The surface our binder covers is made almost entirely of loops, which present aromatic rings, prolines and a leucine among charged side chains, with a tryptophan supplied by a strand. It belongs to a bacterial PEBP family protein.

Here is the target: MRPYLLPIITSSFVAFTTLPLGAATFTVESEQFQPGETMPQSIIYQGFGCKGDNMSPQLSWHNAPKGTKSYVVTLFDPDAPTGVGWWHWIVFNIPATIEGLALDAGSSPKLPPGSIQGYTDFGTQGYGGACPPLGDKPHNYILSVYALDVAQIPADQTTTGAKLAFLIKDHILAKATITTKYGR

And here is the starting design, a 94-residue minibinder that meets it with two helices: DEIEEMIEFLEDMKKVAKNRPIMLKLLYFMRSYIKAIKKLTKKSKKVAKAFKKFIKEFAKVEKKLKKDEEVSEEELEEFIEAMEDLIEALKELQ

This is the structural model for those sequences.
């Protein structure tokens, strides 16, 4: 005869340690390429022997941090043999409500209202696709989206990539990147 | 066709030759094309002659741009003419 053990329901206060859920990662994707893929003809430069269509890539970005007030989009080649790389595209003051850019958005007026394009290192405003020197190893073309804690950068359409990088460095909440490669 | 790409690079360089900020940034790109064109000097006396003139005029412009000095209109015209002569020689090689 074993005595019946009444389960003592100890009301264990399971302390729910509400660990903050990590924010989802800020990411960017393009319809034109997957990460590390060769740049398609649509987004390659037209000029200096390059025969691309010079269209800025379609972009979608996701999971911007709380407090994002604007975005910056850049395309930068760190492998250009200039000692300082090559700025292919800079777009700033993109409204916080915008989560992507259409294909060929660099051909104004397709940018979201309020957005400003600066100078490429080709000396033109807008988008300038890849055109690495003939015979180089494939260059890395780094597409970046920056989520900023300010609504506007106090700059205009004469802004260079180096100037923009300096102006935003203390305002970056998050950065998403995707890299495409091109050589010829 | 690599020769065609060299020609198109030089044609577009002529269009921007008077834009000093662009020329300064393109100097390193020009050096890569100089290496490629130099290999062709063994295949054509006309390319070799045009290349020699081009290198002389390029060196003058490069030196001034690196020193932040003004390139005269005459120096730019001589450089553009040297590029035209080199383009013509490369077209005949095609």
């Amino acid at each position: 005869m074993r005595p019946y053990l009444l389960p003592i329901i100890t009301s264990s206060f399971v302390a729910f340690t509400t660990l903050p859920l990590g924010a989802a990662t800020f990411t960017v994707e393009s319809e034109q390429f997957q990460p590390g893929e060769t740049m398609p003809q649509s987004i390659i430069y037209q000029g200096f022997g390059c025969k691309g269509d010079n269209m800025s890539p379609q972009l979608s970005w996701h999971n911007a941090p709380k407090g994002t007030k604007s975005y910056v989009v850049t395309l930068f080649d760190p492998d250009a043999p200039t000692g300082v790389g090559w700025w292919h595209w800079i777009v700033f003051n993109i409204p916080a409500t915008i989560e992507g850019l259409a294909l060929d958005a660099g051909s104004s007026p397709k940018l979201p209202p309020g957005s400003i394009q600066g100078y490429t290192d080709f000396g033109t405003q807008g988008y300038g696709g890849a055109c690495p020197p003939l015979g180089d190893k494939p260059h890395n073309y780094i597409l970046s989206v920056y989520a900023l804690d300010v609504a506007q950068i106090p700059a205009d359409q004469t802004t260079t990539g180096a100037k923009l990088a300096f102006l935003i460095k203390d305002h970056i909440l998050a950065k998403a990147t995707i890299t495409t490669k091109y050589g010829r | 066709d690599e020769i065609e790409e060299m020609i198109e690079f030089l044609e577009d360089m002529k269009k921007v030759a008077k834009n000093r900020p662009i020329m300064l940034k393109l100097l390193y790109f020009m050096r890569s094309y100089i290496k490629a064109i130099k290999k062709l000097t063994k295949k054509s006396k006309k390319v070799a002659k045009a290349f020699k003139k081009f290198i002389k005029e390029f060196a003058k412009v490069e030196k001034k741009l690196k020193k932040d000095e003004e390139v005269s209109e005459e120096e730019l015209e001589e450089f553009i003419e040297a590029m035209e002569d080199l383009i013509e020689a490369l077209k005949e090689l095609q």

Every structure and outcome here is computed, and none has been confirmed by experiment. All changes are in the binder, and each mutant is built on the running best.

Mutant one changes Glu4 to Gly, Glu5 to Asp and Glu8 to Pro in helix 1. Glu4 and Glu8 form salt bridges with target Lys51, and Glu5 with target Arg184. In predicted binding, the result is inferior to the running best. No reliable pose emerges; glycine and proline probably unsettle the helix while removing useful charge.

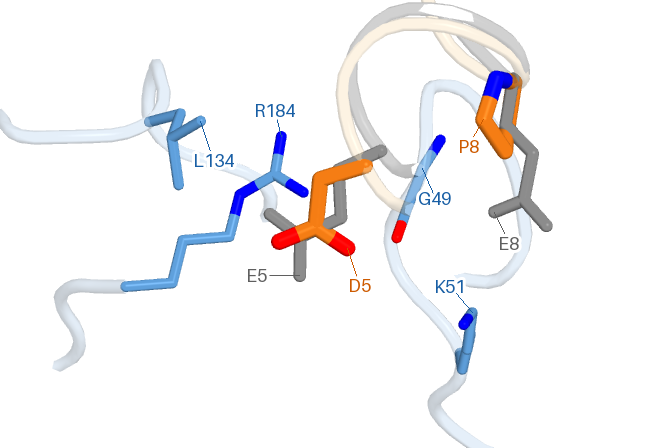
Glu5 to Asp and Glu8 to Pro, old side chains gray and new ones orange, with target residues including Lys51 and Arg184 in blue. These views use one predicted model apiece and draw its polar contacts as dashes; the text follows the consensus of the predictions, so the two can differ.

Mutant two changes Tyr28 to Val, Phe29 to Trp and Tyr33 to Arg in helix 2. On the target, Tyr28 touches Pro81 and Thr82, Phe29 sits against Pro81, Trp86 and Pro133, and Tyr33 meets Leu134 and hydrogen-bonds to Arg184. Predicted affinity is reduced. The placement is uncertain, but the new arginine may repel Arg184.

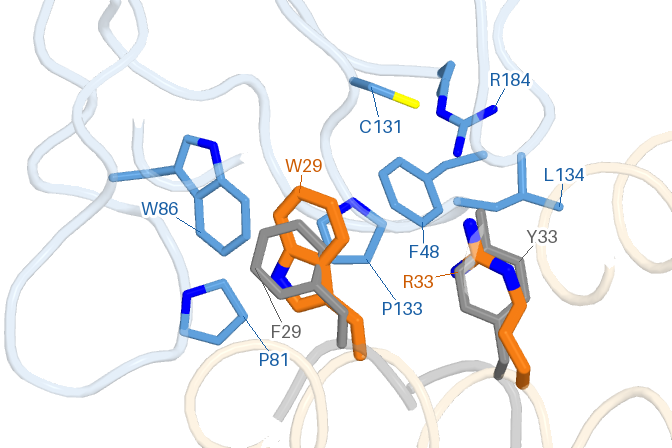
Phe29 to Trp and Tyr33 to Arg, with target Trp86, Pro133 and Arg184.

Mutant three changes Glu8 to Asp, Tyr28 to Lys and Phe29 to Tyr, altering a partner of target Lys51 and both rings on target Pro81. This is predicted to weaken binding. Without a dependable pose, we cannot say which change matters.

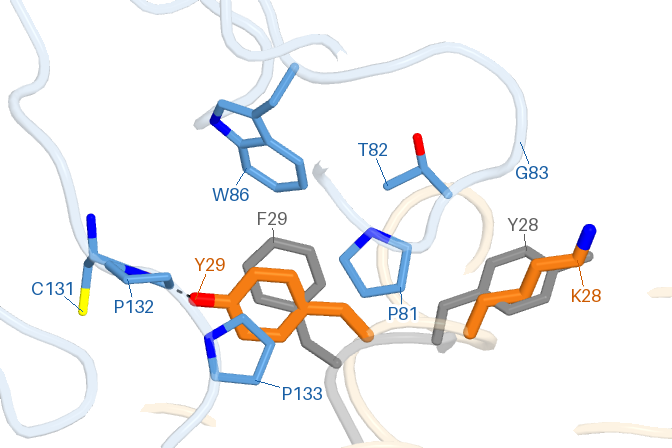
Phe29 to Tyr and Tyr28 to Lys, with target Pro81, Thr82 and Trp86.

Mutant four changes Asp12 to Asn, Met13 to Tyr and Ile22 to Trp. Asp12 and Met13 rest against target Phe48, Asp12 also hydrogen-bonding to its backbone, while Ile22 touches target Phe122 and Gly123. The modelled binding falls below the running best. Its geometry is unclear, though the larger rings may crowd the interface.

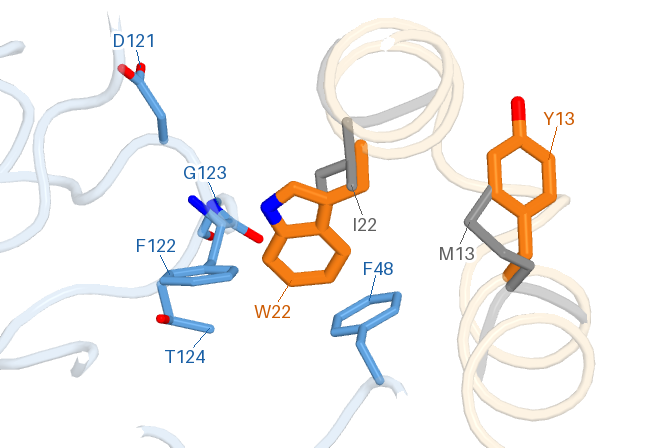
Ile22 to Trp and Met13 to Tyr, laid onto the earlier pose, with target Phe48 and Phe122.

Mutant five changes Ile22 to Phe, beside target Phe122, and Phe29 to Ile, among target Pro81, Trp86 and Pro133. Computed affinity drops. The new contacts are unresolved; perhaps isoleucine cannot replace a flat ring against prolines.

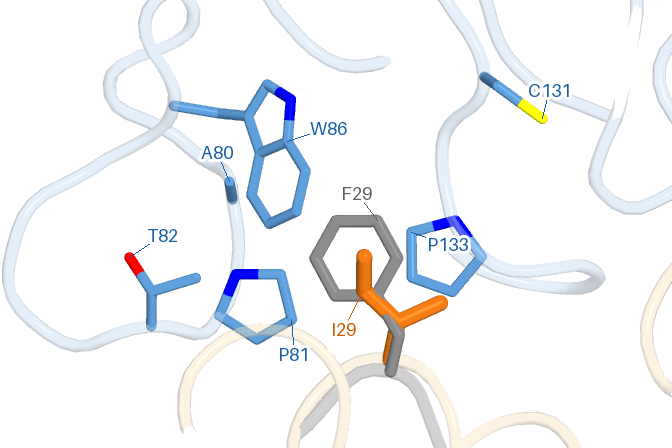
Phe29 to Ile, with target Pro81, Trp86 and Pro133.

Mutant six changes Glu4 to Asp, Glu5 to Arg and Met6 to Phe, at positions touching target Lys51, Arg184 and Leu134, respectively. These changes weaken predicted binding. There is no trustworthy pose, but reversing the charge facing Arg184 is a plausible cost.

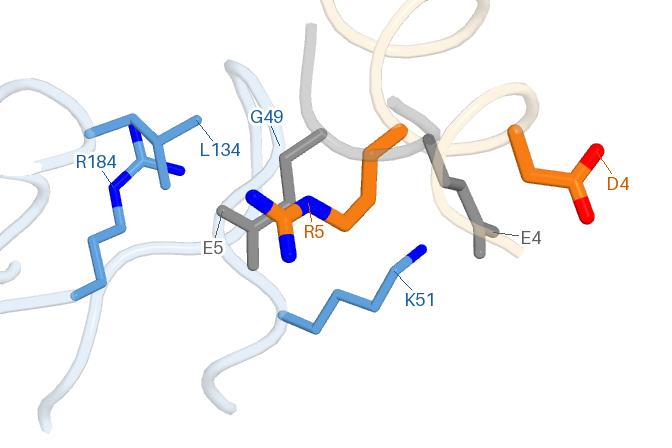
Glu5 to Arg and Glu4 to Asp, with target Lys51 and Arg184.

Mutant seven changes Glu4 to Gln, Ile22 to Ala and Tyr28 to Trp, whose target partners include Lys51, Phe122 and Pro81, respectively. It is expected to bind less well than the running best. With its position unsettled, lost charge, lost packing and added bulk all remain candidates.

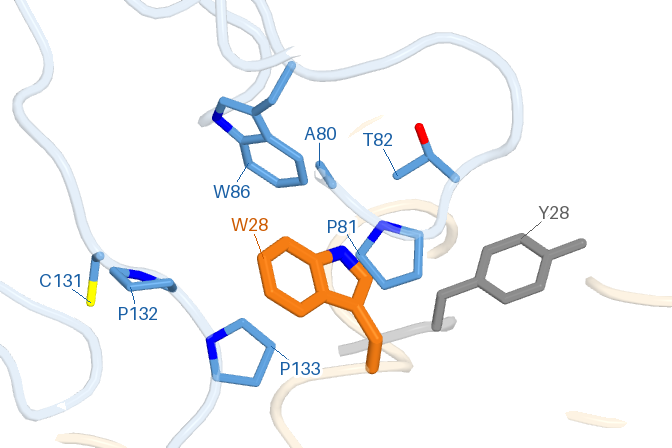
Tyr28 to Trp, with target Pro81 and Thr82.

Mutant eight changes Glu5 to Asp, Tyr28 to Gly and Ser32 to His. Glu5 pairs with target Arg184, Tyr28 covers target Pro81 and Thr82, and Ser32, in helix 2, only grazes target Pro133 and Asp136. Predicted affinity improves, and this becomes the running best.

His32 now lies against Pro81 and Pro133 and hydrogen-bonds to Asp136. Asp5 keeps the salt bridge and reaches target Leu134, while Gly28 hardly meets Pro81. Elsewhere, binder Tyr33 gains contact with Pro133 and a hydrogen bond to the Leu134 backbone, and binder Ile22 leaves target Gly123. Histidine's reach may compensate for the missing tyrosine, although no change is tested alone.

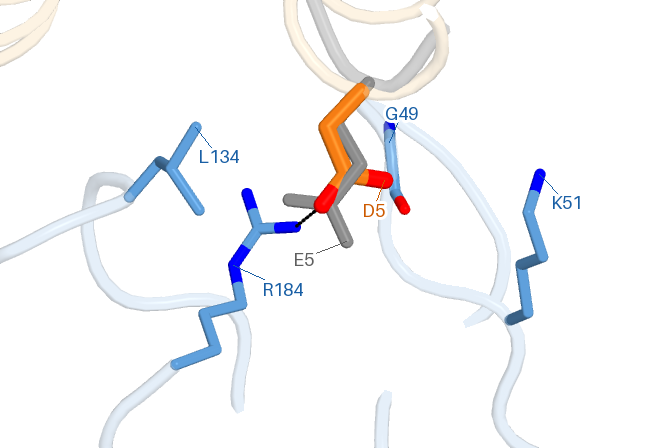
Glu5 to Asp, with target Lys51, Leu134 and Arg184.

Mutant nine changes Asp12 to Gly, Lys25 to Ser and Leu26 to Gly. Asp12 holds the backbone of target Phe48; in helix 2, Lys25 lies along target Trp86 and pairs with target Asp121, and Leu26 touches Phe48 and Trp86. This greatly weakens modelled binding. No clear arrangement emerges, and stripping side chains from both aromatic contacts is a likely reason.

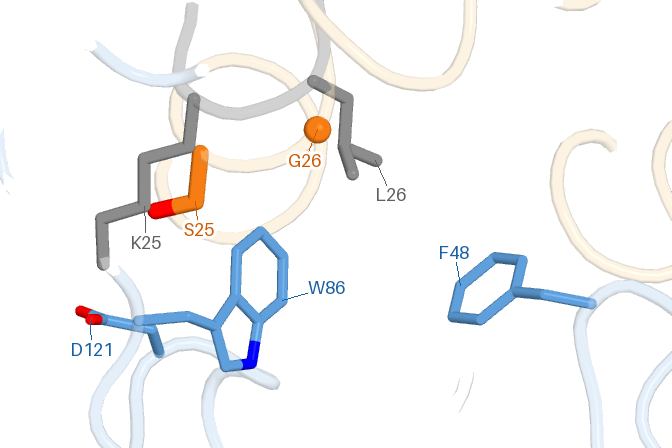
Lys25 to Ser and Leu26 to Gly, with target Phe48, Trp86 and Asp121.

Mutant ten changes Glu8 to Asp, Asp12 to Gln and Tyr33 to Lys. The acids engage target Lys51 and Phe48, and the tyrosine target Pro133, Leu134 and Arg184. Its predicted binding is far inferior to the running best. The pose is doubtful, but lysine may repel Arg184, and glutamine may fit the Phe48 backbone poorly.

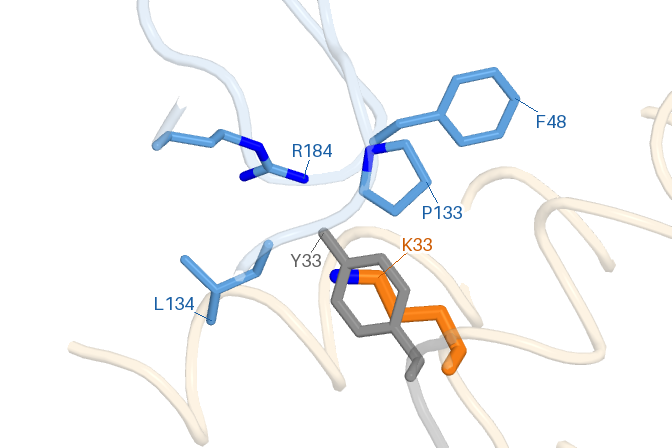
Tyr33 to Lys, with target Pro133, Leu134 and Arg184.

Mutant eleven changes Glu2 to Asp, Glu4 to Arg and Asp12 to Glu, helix 1 partners of target Leu134, Lys51 and Phe48, respectively. Expected affinity is sharply reduced. We have no firm contacts to read; arginine may repel Lys51, and length may matter at position 12.

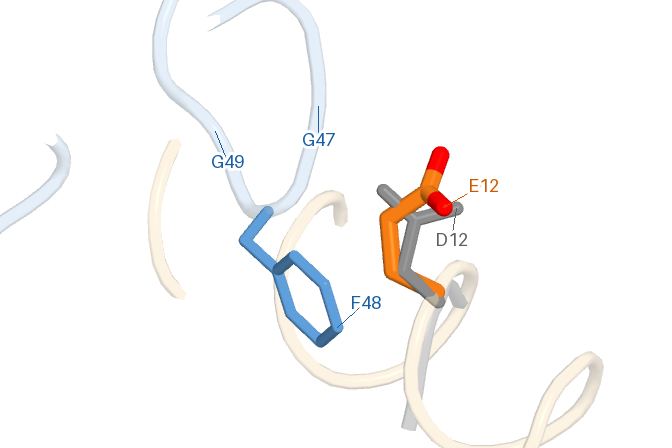
Asp12 to Glu, with target Gly47, Phe48 and Gly49.

Mutant twelve changes Glu2 to Phe, Met13 to Trp and Tyr33 to Arg, where the old residues meet target Leu134, Phe48 and Arg184, among others. Together they severely weaken predicted binding. The binder cannot be placed reliably, and both bulk and positive charge could contribute.

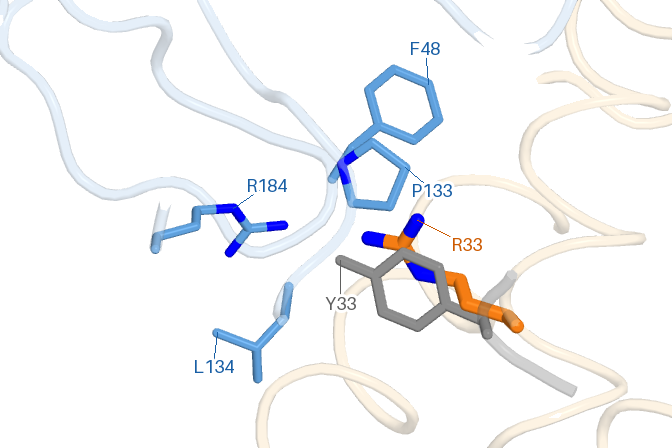
Tyr33 to Arg, with target Leu134 and Arg184.

Mutant thirteen changes Leu24 to Lys and Tyr33 to Glu. Leu24, in helix 2, has no consistent target contact; Tyr33 hydrogen-bonds to target Arg184 and the backbone of target Leu134. In predicted binding, this mutant is far superior to the running best, and replaces it.

Glu33 keeps the backbone hydrogen bond and forms a salt bridge with Arg184. Binder Asp5 gains contact with target Gly49 and a salt bridge to target Lys51, and binder Phe29 reaches target Thr82. Charge pairing is the likely explanation, consistent with the mutants carrying arginine or lysine at 33. Lys24 makes no steady contact, but could help indirectly.

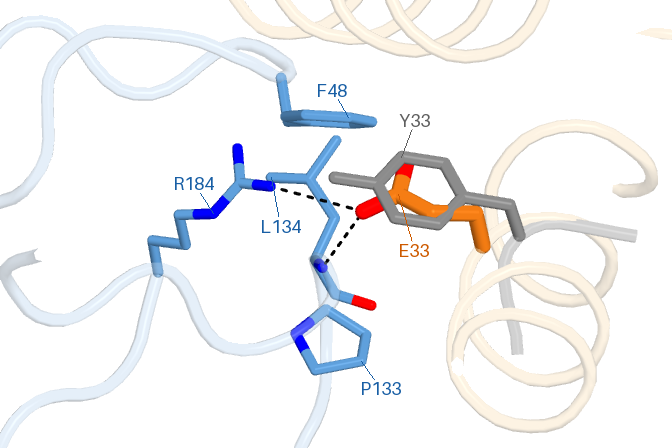
Tyr33 to Glu, with target Leu134 and Arg184.

Mutant fourteen changes Asp5 to Leu, Glu33 to Arg and Ala36 to Leu. Both acids pair with target Arg184, Asp5 also with target Lys51, and Ala36 in helix 2 touches target Leu134. Computed affinity falls steeply. No convincing pose remains, plausibly because Arg184 loses both acids and faces another arginine.

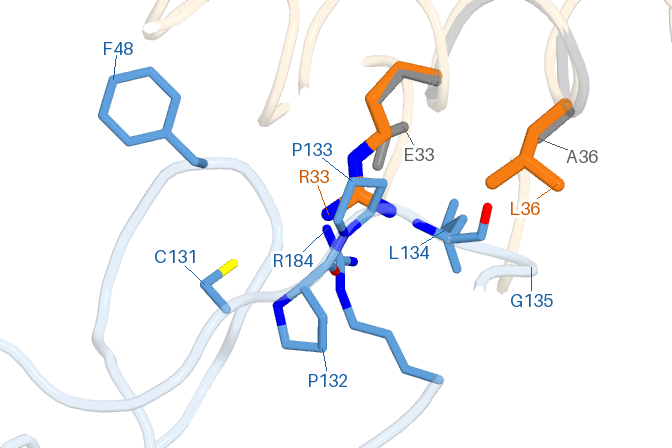
Glu33 to Arg and Ala36 to Leu, laid onto the earlier pose, with target Leu134 and Arg184.

Mutant fifteen changes Leu26 to Tyr, His32 to Leu and Glu33 to Gln. On the target, Leu26 touches Phe48 and Trp86, His32 hydrogen-bonds to Asp136, and Glu33 pairs with Arg184. This is predicted to weaken binding greatly. The structure is uncertain, but leucine cannot make that hydrogen bond, nor glutamine that salt bridge, which may explain the loss.

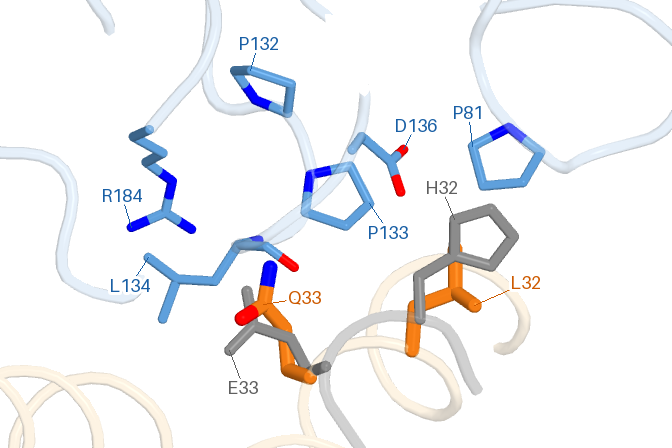
His32 to Leu and Glu33 to Gln, with target Pro133, Asp136 and Arg184.

Mutant sixteen changes Val16 to Ile, Leu26 to Met and Ala36 to Val. Val16, in helix 1, touches target Phe48, Leu26 meets target Phe48 and Trp86, and Ala36 meets target Leu134. Its modelled binding surpasses the running best, so all three changes are kept. The partners stay the same, so contacts alone don't explain the gain; these nonpolar side chains may simply fit more snugly.

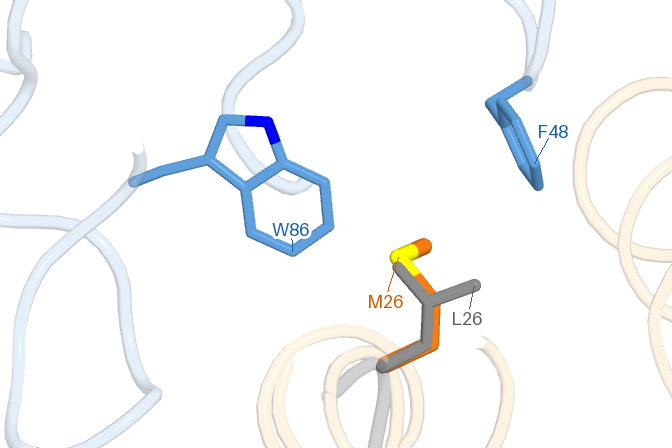
Leu26 to Met, with target Phe48 and Trp86.

That gives us the best design overall, with a confidently modelled interface and far better predicted binding than the start. It carries Asp5, Ile16, Lys24, Met26, Gly28, His32, Glu33 and Val36.

Here is its sequence: DEIEDMIEFLEDMKKIAKNRPIMKKMLGFMRHEIKVIKKLTKKSKKVAKAFKKFIKEFAKVEKKLKKDEEVSEEELEEFIEAMEDLIEALKELQ

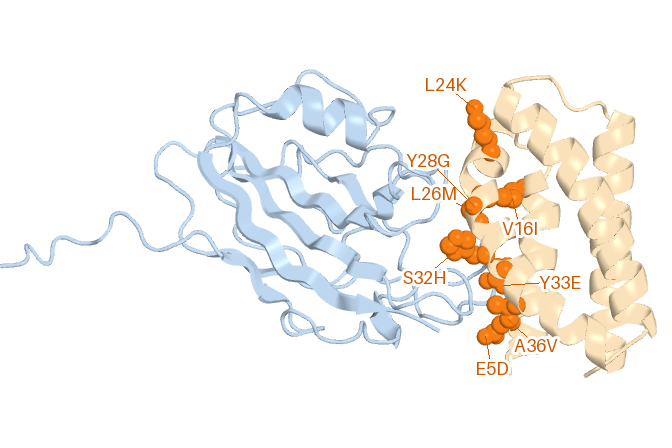
The whole final complex, target pale blue and binder pale orange, with side chains that differ from the start as orange spheres.

So what does this target want? The predictions favor nonpolar cover for target Phe48 from binder Phe9, Met13, Ile16 and Met26, and for target Leu134 from binder Met6 and Val36. They favor binder Phe29 against target Pro81, Trp86 and Pro133, with binder His32 sharing those prolines and hydrogen-bonding to target Asp136.

Around that packing, they favor matched polar partners: acids at binder positions 5, 8 and 33 for target Lys51 and Arg184, binder Lys25 for target Asp121, and binder Asp12 for the backbone of target Phe48.

Because the changes come in groups, the warnings are inferences. The predictions argue against positive charge facing Lys51 or Arg184, proline within helix 1, large rings at binder positions 13 and 26, and replacing binder Asp12 or Phe29.